Target, the RNA-binding protein KhpA from Thermoleophilia bacterium: MGERSGQIADYVQYVVEQLVENQDAVNVTEQVEGEDLYVDIEVDQPDRGRVIGKNGRLIRSLRVVVRAAAGRDGSTAHVELVEDDDEPAAQGGDETPAADEAAASEA

Starting minibinder: SEDIALFKYLKEVFLETLAMKRARWKRRLAAAKGDKKERKRLKRLLRRNKRDVKRIKAMFAEGEPLFLAMVAKDEAAAAGGGNNN

Modelled complex:
Amino acid sequence: MGERSGQIADYVQYVVEQLVENQDAVNVTEQVEGEDLYVDIEVDQPDRGRVIGKNGRLIRSLRVVVRAAAGRDGSTAHVELVEDDDEPAAQGGDETPAADEAAASEA
Amino acid sequence: SEDIALFKYLKEVFLETLAMKRARWKRRLAAAKGDKKERKRLKRLLRRNKRDVKRIKAMFAEGEPLFLAMVAKDEAAAAGGGNNN
Repeated sequence: MGERSGQIADYVQYVVEQLVENQDAVNVTEQVEGEDLYVDIEVDQPDRGRVIGKNGRLIRSLRVVVRAAAGRDGSTAHVELVEDDDEPAAQGGDETPAADEAAASEA
Repeated sequence: SEDIALFKYLKEVFLETLAMKRARWKRRLAAAKGDKKERKRLKRLLRRNKRDVKRIKAMFAEGEPLFLAMVAKDEAAAAGGGNNN
């Protein structure tokens, strides 16, 4: 119950939930630092494309709307669709380009 | 402007997505005869979908004037060369 911190995040949460298949995985957080407002959007991996849209047009549309809402309060909004950490950084199955090149040659 | 096109695009995408979900849930409801729990769940989803369509339309209708005012303010600032902060 508490305070209404994250009013813009609540709005973004609602909107993103309408766009995705797995709405239970949607998590939107908001942090205010001075005049800056940071909004981070987290969705299930298969739903990322639905939020990004063709050529990123949908995520850019979200940024425009959030910027307008934040601007009424004098804040500068920073909206980001955060990356999932489940992608192995050492997914160096291709850690050597020669290995990939060799595989392509065999095909 | 591009910002205006993006605002309208977002509205279109939301409404289209809700319409596709509604169509899918209606098909599932028709196919779920004999499953009272699933039919109850789907009817609840359809009722919420209808409410969400109305809410999205209202939010964009109310937000459009505020959004256009922001665009006009940005354009006026750029045109005026307002370096006075």

All structures here are computed, and every verdict on binding is a prediction drawn from the modeled interface, not a measurement.

## Mutant 1: positions 13 and 70

The binder's valine 13 changes to aspartate and methionine 70 to phenylalanine. Val13 rests against the target's Leu58, and Met70 against its Arg67 and Ala68.

In silico, the mutant is level with the starting design, which remains the baseline. Asp13 trades its hydrophobic contact for a salt bridge to the target's Arg50, while Phe70 covers the same residues as methionine and also reaches Gly71. Gains and losses may cancel.

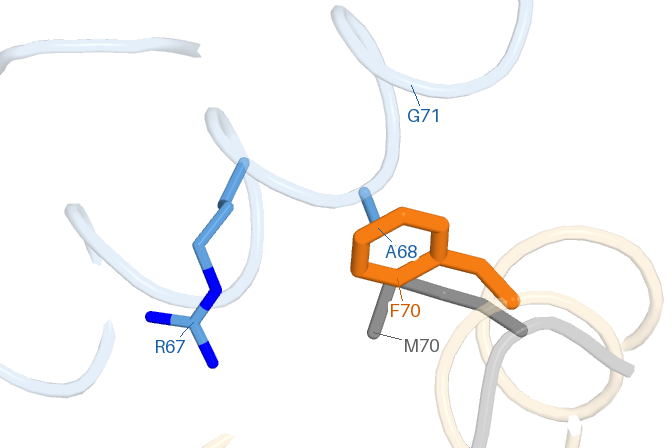
Methionine 70 to phenylalanine beside the target's Arg67, Ala68 and Gly71, with the old side chain gray, the new one orange and target residues blue. Each close-up shows one of several predicted models, with close polar atoms joined by dashes; a bond that most other predictions lack is treated as absent in the text.

## Mutant 2: positions 3 and 10

Aspartate 3 becomes leucine and leucine 10 becomes serine. Asp3 touches the target's Val64 and forms a salt bridge with its Arg67; Leu10 nestles among its Leu58, Ser61, Leu62 and Val65.

This pair underperforms the baseline in silico. Its placement is too uncertain to read contacts from, but leucine cannot form a salt bridge and serine is a poor filler for a hydrophobic patch, so either could be responsible.

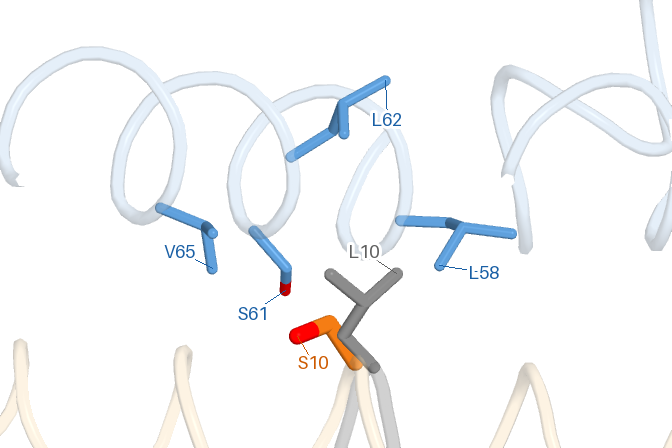
Leucine 10 to serine, with the target's Leu58, Ser61, Leu62 and Val65.

## Mutant 3: positions 6 and 7

The replacements are leucine 6 to alanine and phenylalanine 7 to tryptophan. Leu6 lies along the target's Arg57, Arg60 and Ser61, with a backbone hydrogen bond to Ser61. Phe7 touches the target's Val65.

Predicted binding is essentially unchanged, and the baseline stays. Ala6 contacts the target's Ser61 and Val64, and Trp7 keeps Val65. These positions appear to tolerate some resizing, though the larger ring may compensate for the smaller neighbor.

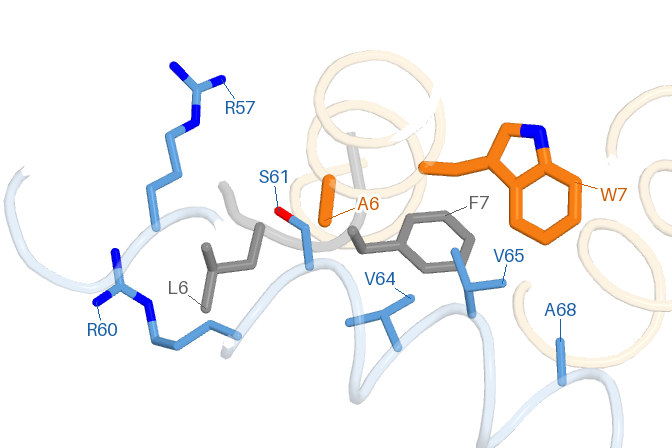
Leucine 6 to alanine and phenylalanine 7 to tryptophan, near the target's Arg57, Ser61, Val64 and Val65.

## Mutant 4: positions 3 and 55

Aspartate 3, the partner of the target's Arg67, changes to glutamine. Arginine 55, which leans on the target's Tyr14, changes to leucine.

The mutant underperforms in silico, again without a reliable binding geometry. Both mutants that neutralize position 3 have fallen behind, hinting that its charge matters, although each carries another replacement.

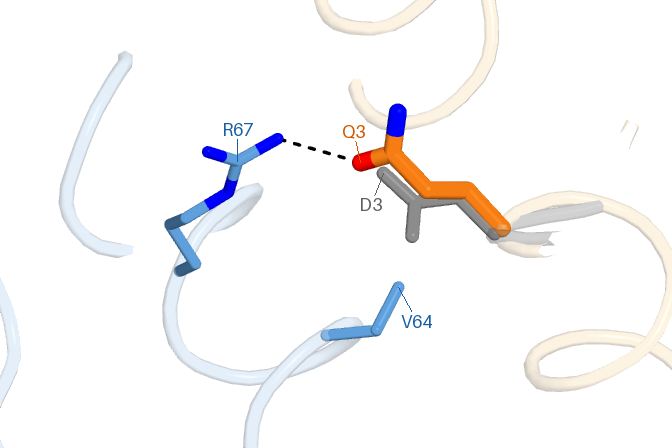
Aspartate 3 to glutamine, with the target's Val64 and Arg67.

## Mutant 5: positions 14 and 56

Phenylalanine 14 becomes leucine and isoleucine 56 becomes valine. Phe14, in the binder's first helix, meets the target's Val15 and Leu19. Ile56, in the second, only grazes the target's Tyr14.

By a wide margin, this mutant outperforms the baseline in silico and takes its place. Both new residues keep their predecessors' partners, so the contacts do not explain the gain. Leucine may fit the aliphatic patch more comfortably than a rigid ring.

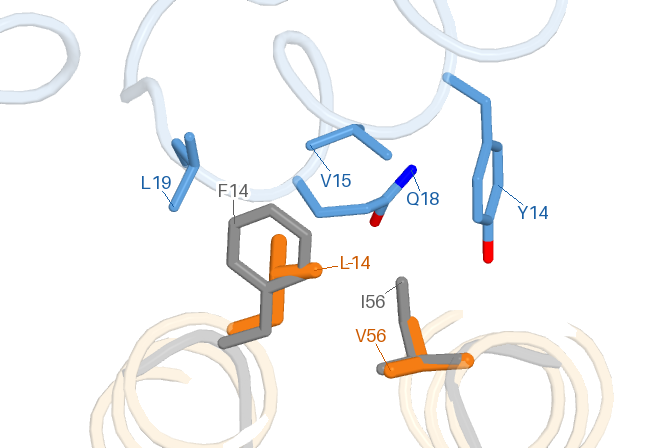
Phenylalanine 14 to leucine and isoleucine 56 to valine near the target's Tyr14, Val15 and Leu19, with the old binder overlaid on the new pose.

## Mutant 6: positions 6 and 52

Leucine 6 changes to phenylalanine and aspartate 52 to glycine. In this baseline, Leu6 touches the target's Ser61 and Val64. Asp52 hydrogen-bonds to the target's Tyr14 and sits against both Tyr14 and Gln18.

The result underperforms in silico. Phe6 adds contact with the target's Arg57 and Arg60, but Gly52 hardly reaches Tyr14. Losing a hydrogen bond and putting flexible glycine in a helix may outweigh the extra contact.

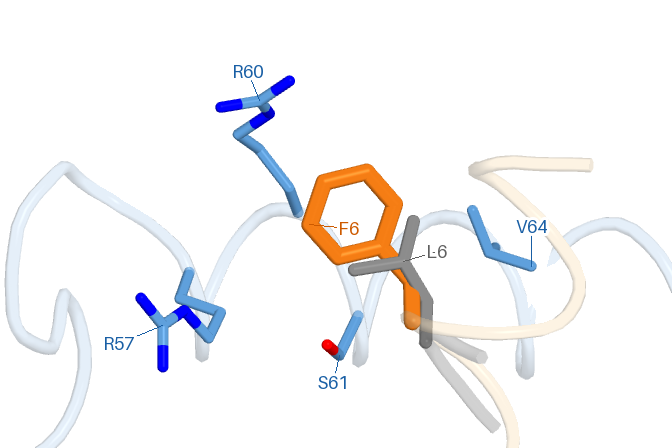
Leucine 6 to phenylalanine, among the target's Arg57, Arg60, Ser61 and Val64.

## Mutant 7: positions 13 and 28

Valine 13, next to the target's Leu58, becomes tryptophan. Arginine 28, which has no lasting target contact, becomes phenylalanine.

In silico, the mutant underperforms the baseline. Trp13 still touches only Leu58, and Phe28 finds no partner. The added bulk seems to buy nothing and may crowd position 13.

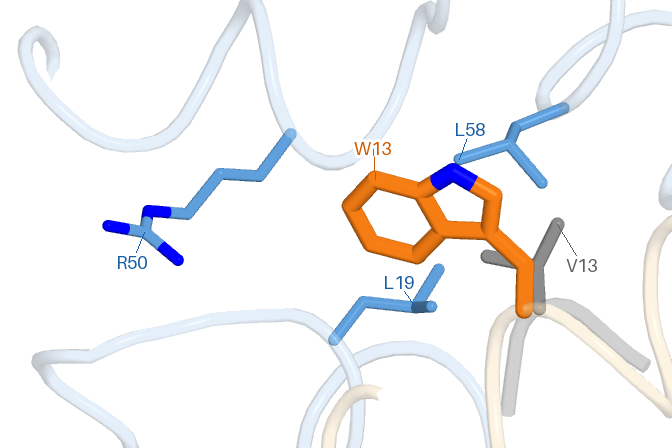
Valine 13 to tryptophan, with the target's Leu19, Arg50 and Leu58.

## Mutant 8: positions 9 and 17

The replacements are tyrosine 9 to glutamate and threonine 17 to leucine. Tyr9 lies against the target's Arg57 and Leu58, and Thr17 against its Leu19.

This combination underperforms badly in silico. Glu9 forms a salt bridge with Arg57 but leaves Leu58, while Leu17 keeps Leu19. The binder's Glu2 gains a salt bridge to the target's Arg60, yet its Leu10 loses Val65 and its Lys21 loses hydrogen bonds to the target backbone at Gln18 and Val20. New charge pairs apparently cannot offset that disruption.

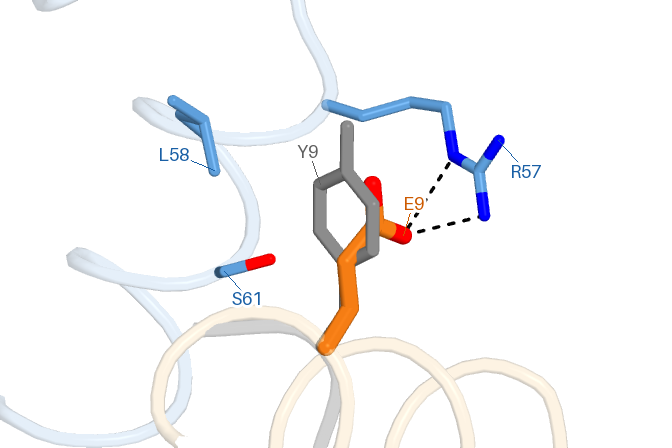
Tyrosine 9 to glutamate, beside the target's Arg57, Leu58 and Ser61.

## Mutant 9: positions 9 and 52

Tyrosine 9 now changes to histidine, and aspartate 52 to asparagine. Their target partners are Arg57 and Leu58 for Tyr9, and Tyr14 and Gln18 for Asp52.

The mutant outperforms in silico and becomes the baseline. His9 keeps both partners with a smaller ring. Asn52 hydrogen-bonds to Gln18 as well as Tyr14, plausibly because an amide can both donate and accept. A few contacts elsewhere fade, and neither replacement can be credited alone.

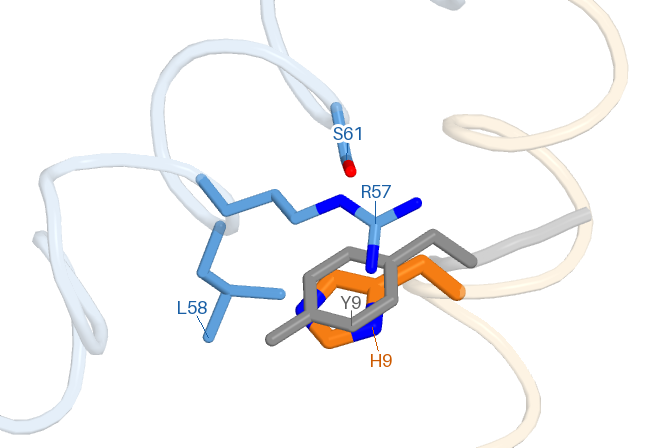
Tyrosine 9 to histidine, beside the target's Arg57, Leu58 and Ser61.

## Mutant 10: positions 11 and 56

Lysine 11 becomes phenylalanine and valine 56 returns to isoleucine. Lys11 has no persistent target contact, and Val56 just brushes the target's Tyr14.

The prediction is a tie, so the baseline holds. Phe11 remains unengaged, while Ile56 sits more firmly on Tyr14. This suggests that the large gain in mutant 5 owes more to Leu14 than to Val56.

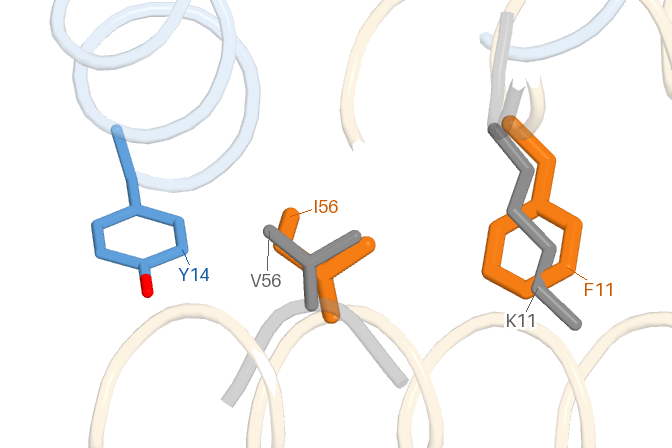
Valine 56 to isoleucine and lysine 11 to phenylalanine, with the target's Tyr14.

## Mutant 11: positions 17 and 25

Threonine 17, which touches the target's Leu19, changes to isoleucine. Tryptophan 25, with no regular partner on the target, changes to histidine.

The pair underperforms in silico. Ile17 keeps Leu19 and His25 hydrogen-bonds to the target backbone at Glu106, but the binder shifts and its Lys21 loses its bonds to the target backbone. The same loss accompanied Leu17, so a larger side chain here may push Lys21 out of reach.

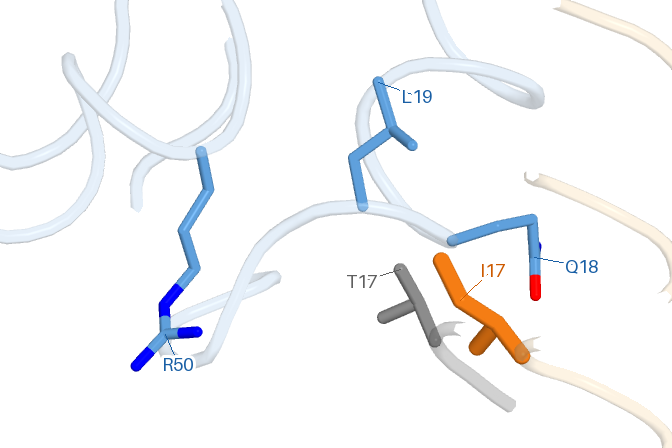
Threonine 17 to isoleucine, with the target's Gln18, Leu19 and Arg50.

## Mutant 12: positions 3 and 52

Aspartate 3 becomes isoleucine and asparagine 52 becomes serine. Asp3 contacts the target's Val64 and Arg67; Asn52 hydrogen-bonds to its Tyr14 and Gln18.

Against the baseline, this mutant underperforms in silico. Ile3 keeps Val64 but gives up the salt bridge, and the shorter Ser52 bonds only to Gln18. Either lost polar interaction could account for the drop.

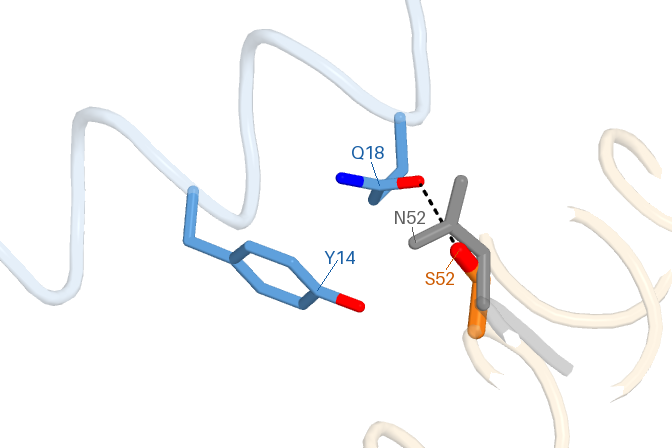
Asparagine 52 to serine, with the target's Tyr14 and Gln18.

## Mutant 13: positions 9 and 41

Histidine 9, lying against the target's Arg57 and Leu58, changes to threonine. Arginine 41, which skims the target's Ala104, changes to glycine.

In silico, the mutant underperforms. Thr9 makes only faint contact with the target's Arg57 and Ser61, the binder's Leu6 also loses Arg57, and Gly41 has no steady partner. Threonine is probably too short to replace a ring, and glycine may loosen the second helix.

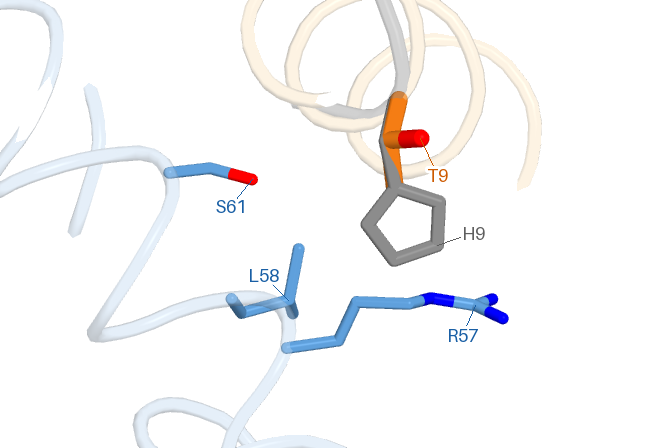
Histidine 9 to threonine, beside the target's Arg57, Leu58 and Ser61.

## Mutant 14: positions 56 and 67

The binder's valine 56 changes to isoleucine and its phenylalanine 67 to valine. Val56 grazes the target's Tyr14, while Phe67 presses against its Val64 and Ala68.

This mutant outperforms in silico and is the new baseline. Ile56 engages Tyr14, whereas Val67 scarcely reaches its partners. The binder's His9 loses Leu58, but Leu10 regains Ser61, and Met70 and Asp74 regain the target's Arg67, the latter through a salt bridge. Since Ile56 brought no gain in mutant 10, removing the ring may be what lets the helices settle.

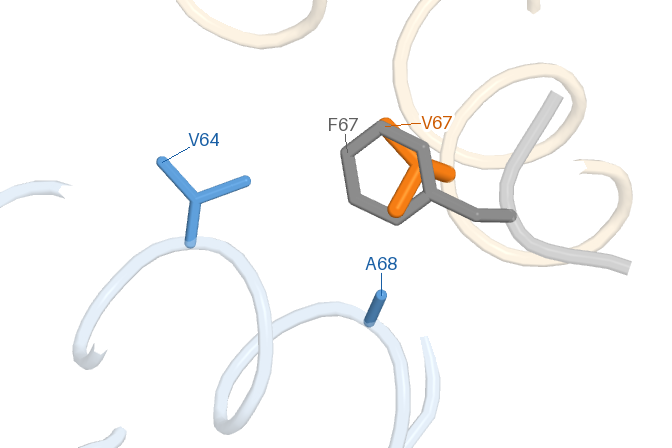
Phenylalanine 67 to valine, facing the target's Val64 and Ala68.

## Mutant 15: positions 11 and 73

Lysine 11 becomes phenylalanine and lysine 73 becomes arginine. Neither lysine holds a steady contact with the target.

The mutant matches the baseline in silico and is not carried forward. Phe11 again finds no partner, and Arg73 merely brushes the target's Gly71. Both positions seem peripheral.

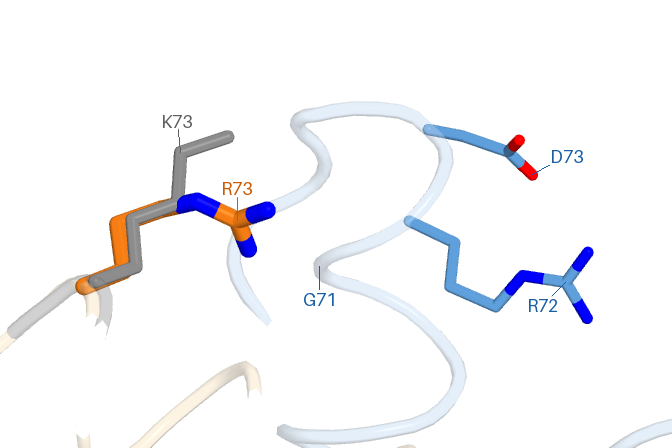
Lysine 73 to arginine, near the target's Gly71, Arg72 and Asp73.

## Mutant 16: positions 6 and 52

Leucine 6 changes to glutamine, and asparagine 52 also to glutamine. Leu6 now spans the target's Arg57, Arg60, Ser61 and Val64, while Asn52 bonds to its Tyr14 and Gln18.

The mutant underperforms by a large margin in silico. Gln6 adds a hydrogen bond to Ser61 but leaves the arginines, and Gln52 loses Tyr14. The binder's Glu2 and Arg24 also lose salt bridges to the target's Arg60 and Glu21. Because Ala6 was tolerated without those arginine contacts, polarity at position 6 or extra length at 52 is the likelier cause.

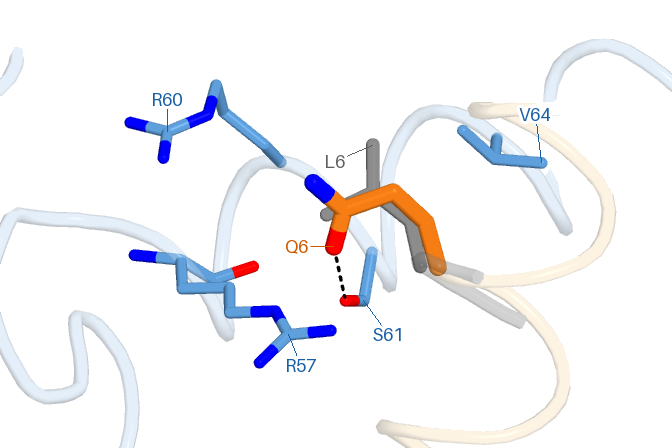
Leucine 6 to glutamine, among the target's Arg57, Arg60, Ser61 and Val64.

## Mutant 17: positions 13 and 21

Valine 13 becomes leucine and lysine 21 becomes histidine. Val13 touches the target's Leu58, and Lys21 hydrogen-bonds to the target backbone at Gln18 and Val20.

In silico, this pair underperforms sharply. Leu13 also reaches the target's Leu19, but the binder's Thr17 loses that contact and its Arg24 loses the salt bridge to Glu21. His21 only skims Gln18, probably lacking lysine's reach and charge.

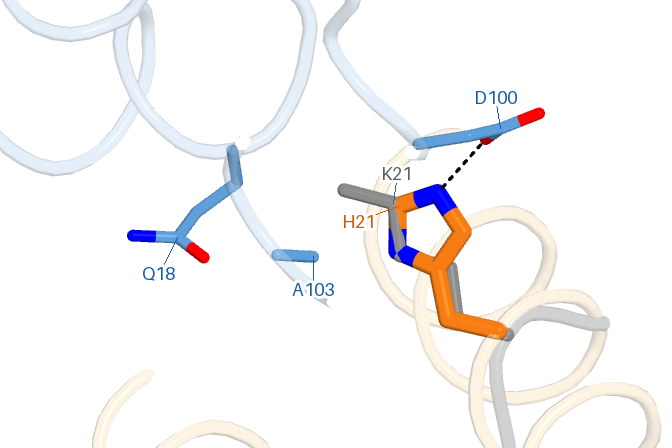
Lysine 21 to histidine, with the target's Gln18, Asp100 and Ala103 and the old binder overlaid on the new pose.

## Mutant 18: positions 14 and 21

Leucine 14, against the target's Val15 and Leu19, returns to phenylalanine. Lysine 21, bonded to the target backbone, also becomes phenylalanine.

The mutant heavily underperforms the baseline in silico. Phe14 keeps the same partners. Phe21 touches the target's Leu19, Val20, Glu21 and Arg50, but its ring cannot replace the hydrogen bonds, and the binder's Arg24 ends up near the like-charged Arg50. Undoing Leu14 may add to the cost.

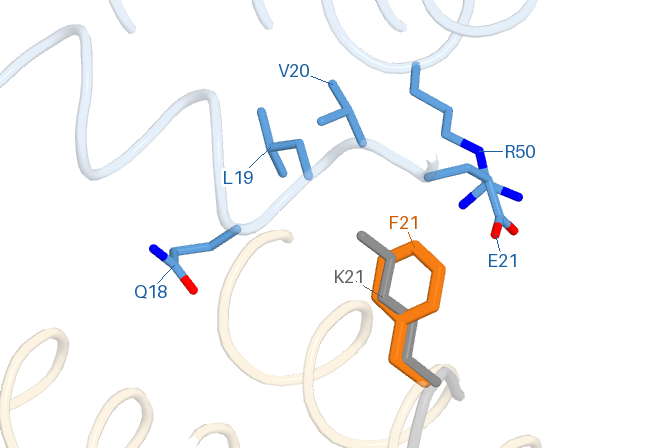
Lysine 21 to phenylalanine near the target's Gln18, Leu19, Val20, Glu21 and Arg50, with the old binder overlaid on the new pose.

## The resulting design

Mutant 14 is the best overall: SEDIALFKHLKEVLLETLAMKRARWKRRLAAAKGDKKERKRLKRLLRRNKRNVKRIKAMFAEGEPLVLAMVAKDEAAAAGGGNNN

It carries tyrosine 9 to histidine, phenylalanine 14 to leucine, aspartate 52 to asparagine and phenylalanine 67 to valine. It far outperforms the starting design in silico, and its interface is modeled with confidence.

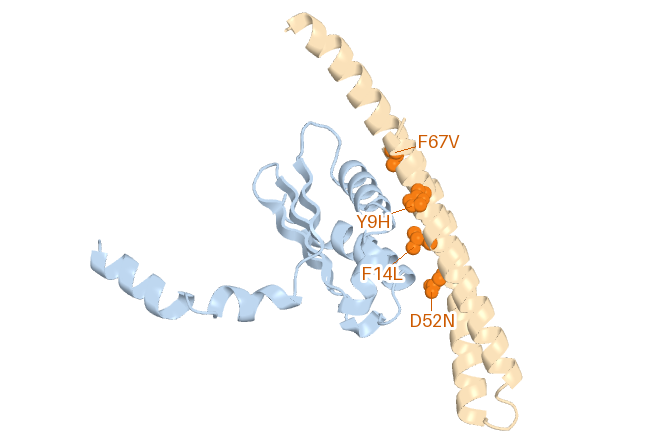
The final complex, with the target pale blue, the binder pale orange and side chains that differ from the start as orange spheres.

The predictions favor a hydrophobic center of moderate size: binder Leu10, Val13 and Leu14 against the target's Val15, Leu19, Leu58 and Leu62. Around it, they favor a nonpolar residue at binder position 6, a ring such as histidine at 9 beside the target's Arg57, compact threonine at 17 and valine at 67.

At the edges, they favor well-placed polar groups. Binder Lys21 reaches the target backbone, Asn52 bridges the target's Tyr14 and Gln18, Asp3 and Asp74 pair with its Arg67, and Glu2 and Arg24 pair with its Arg60 and Glu21.

Because replacements come in pairs, the cautions are inferences: avoid enlarging binder positions 13 and 17, neutralizing Asp3, changing the length of Asn52 or exchanging Lys21 for a ring. For this target, added contact is seldom predicted to repay the loss of those polar anchors.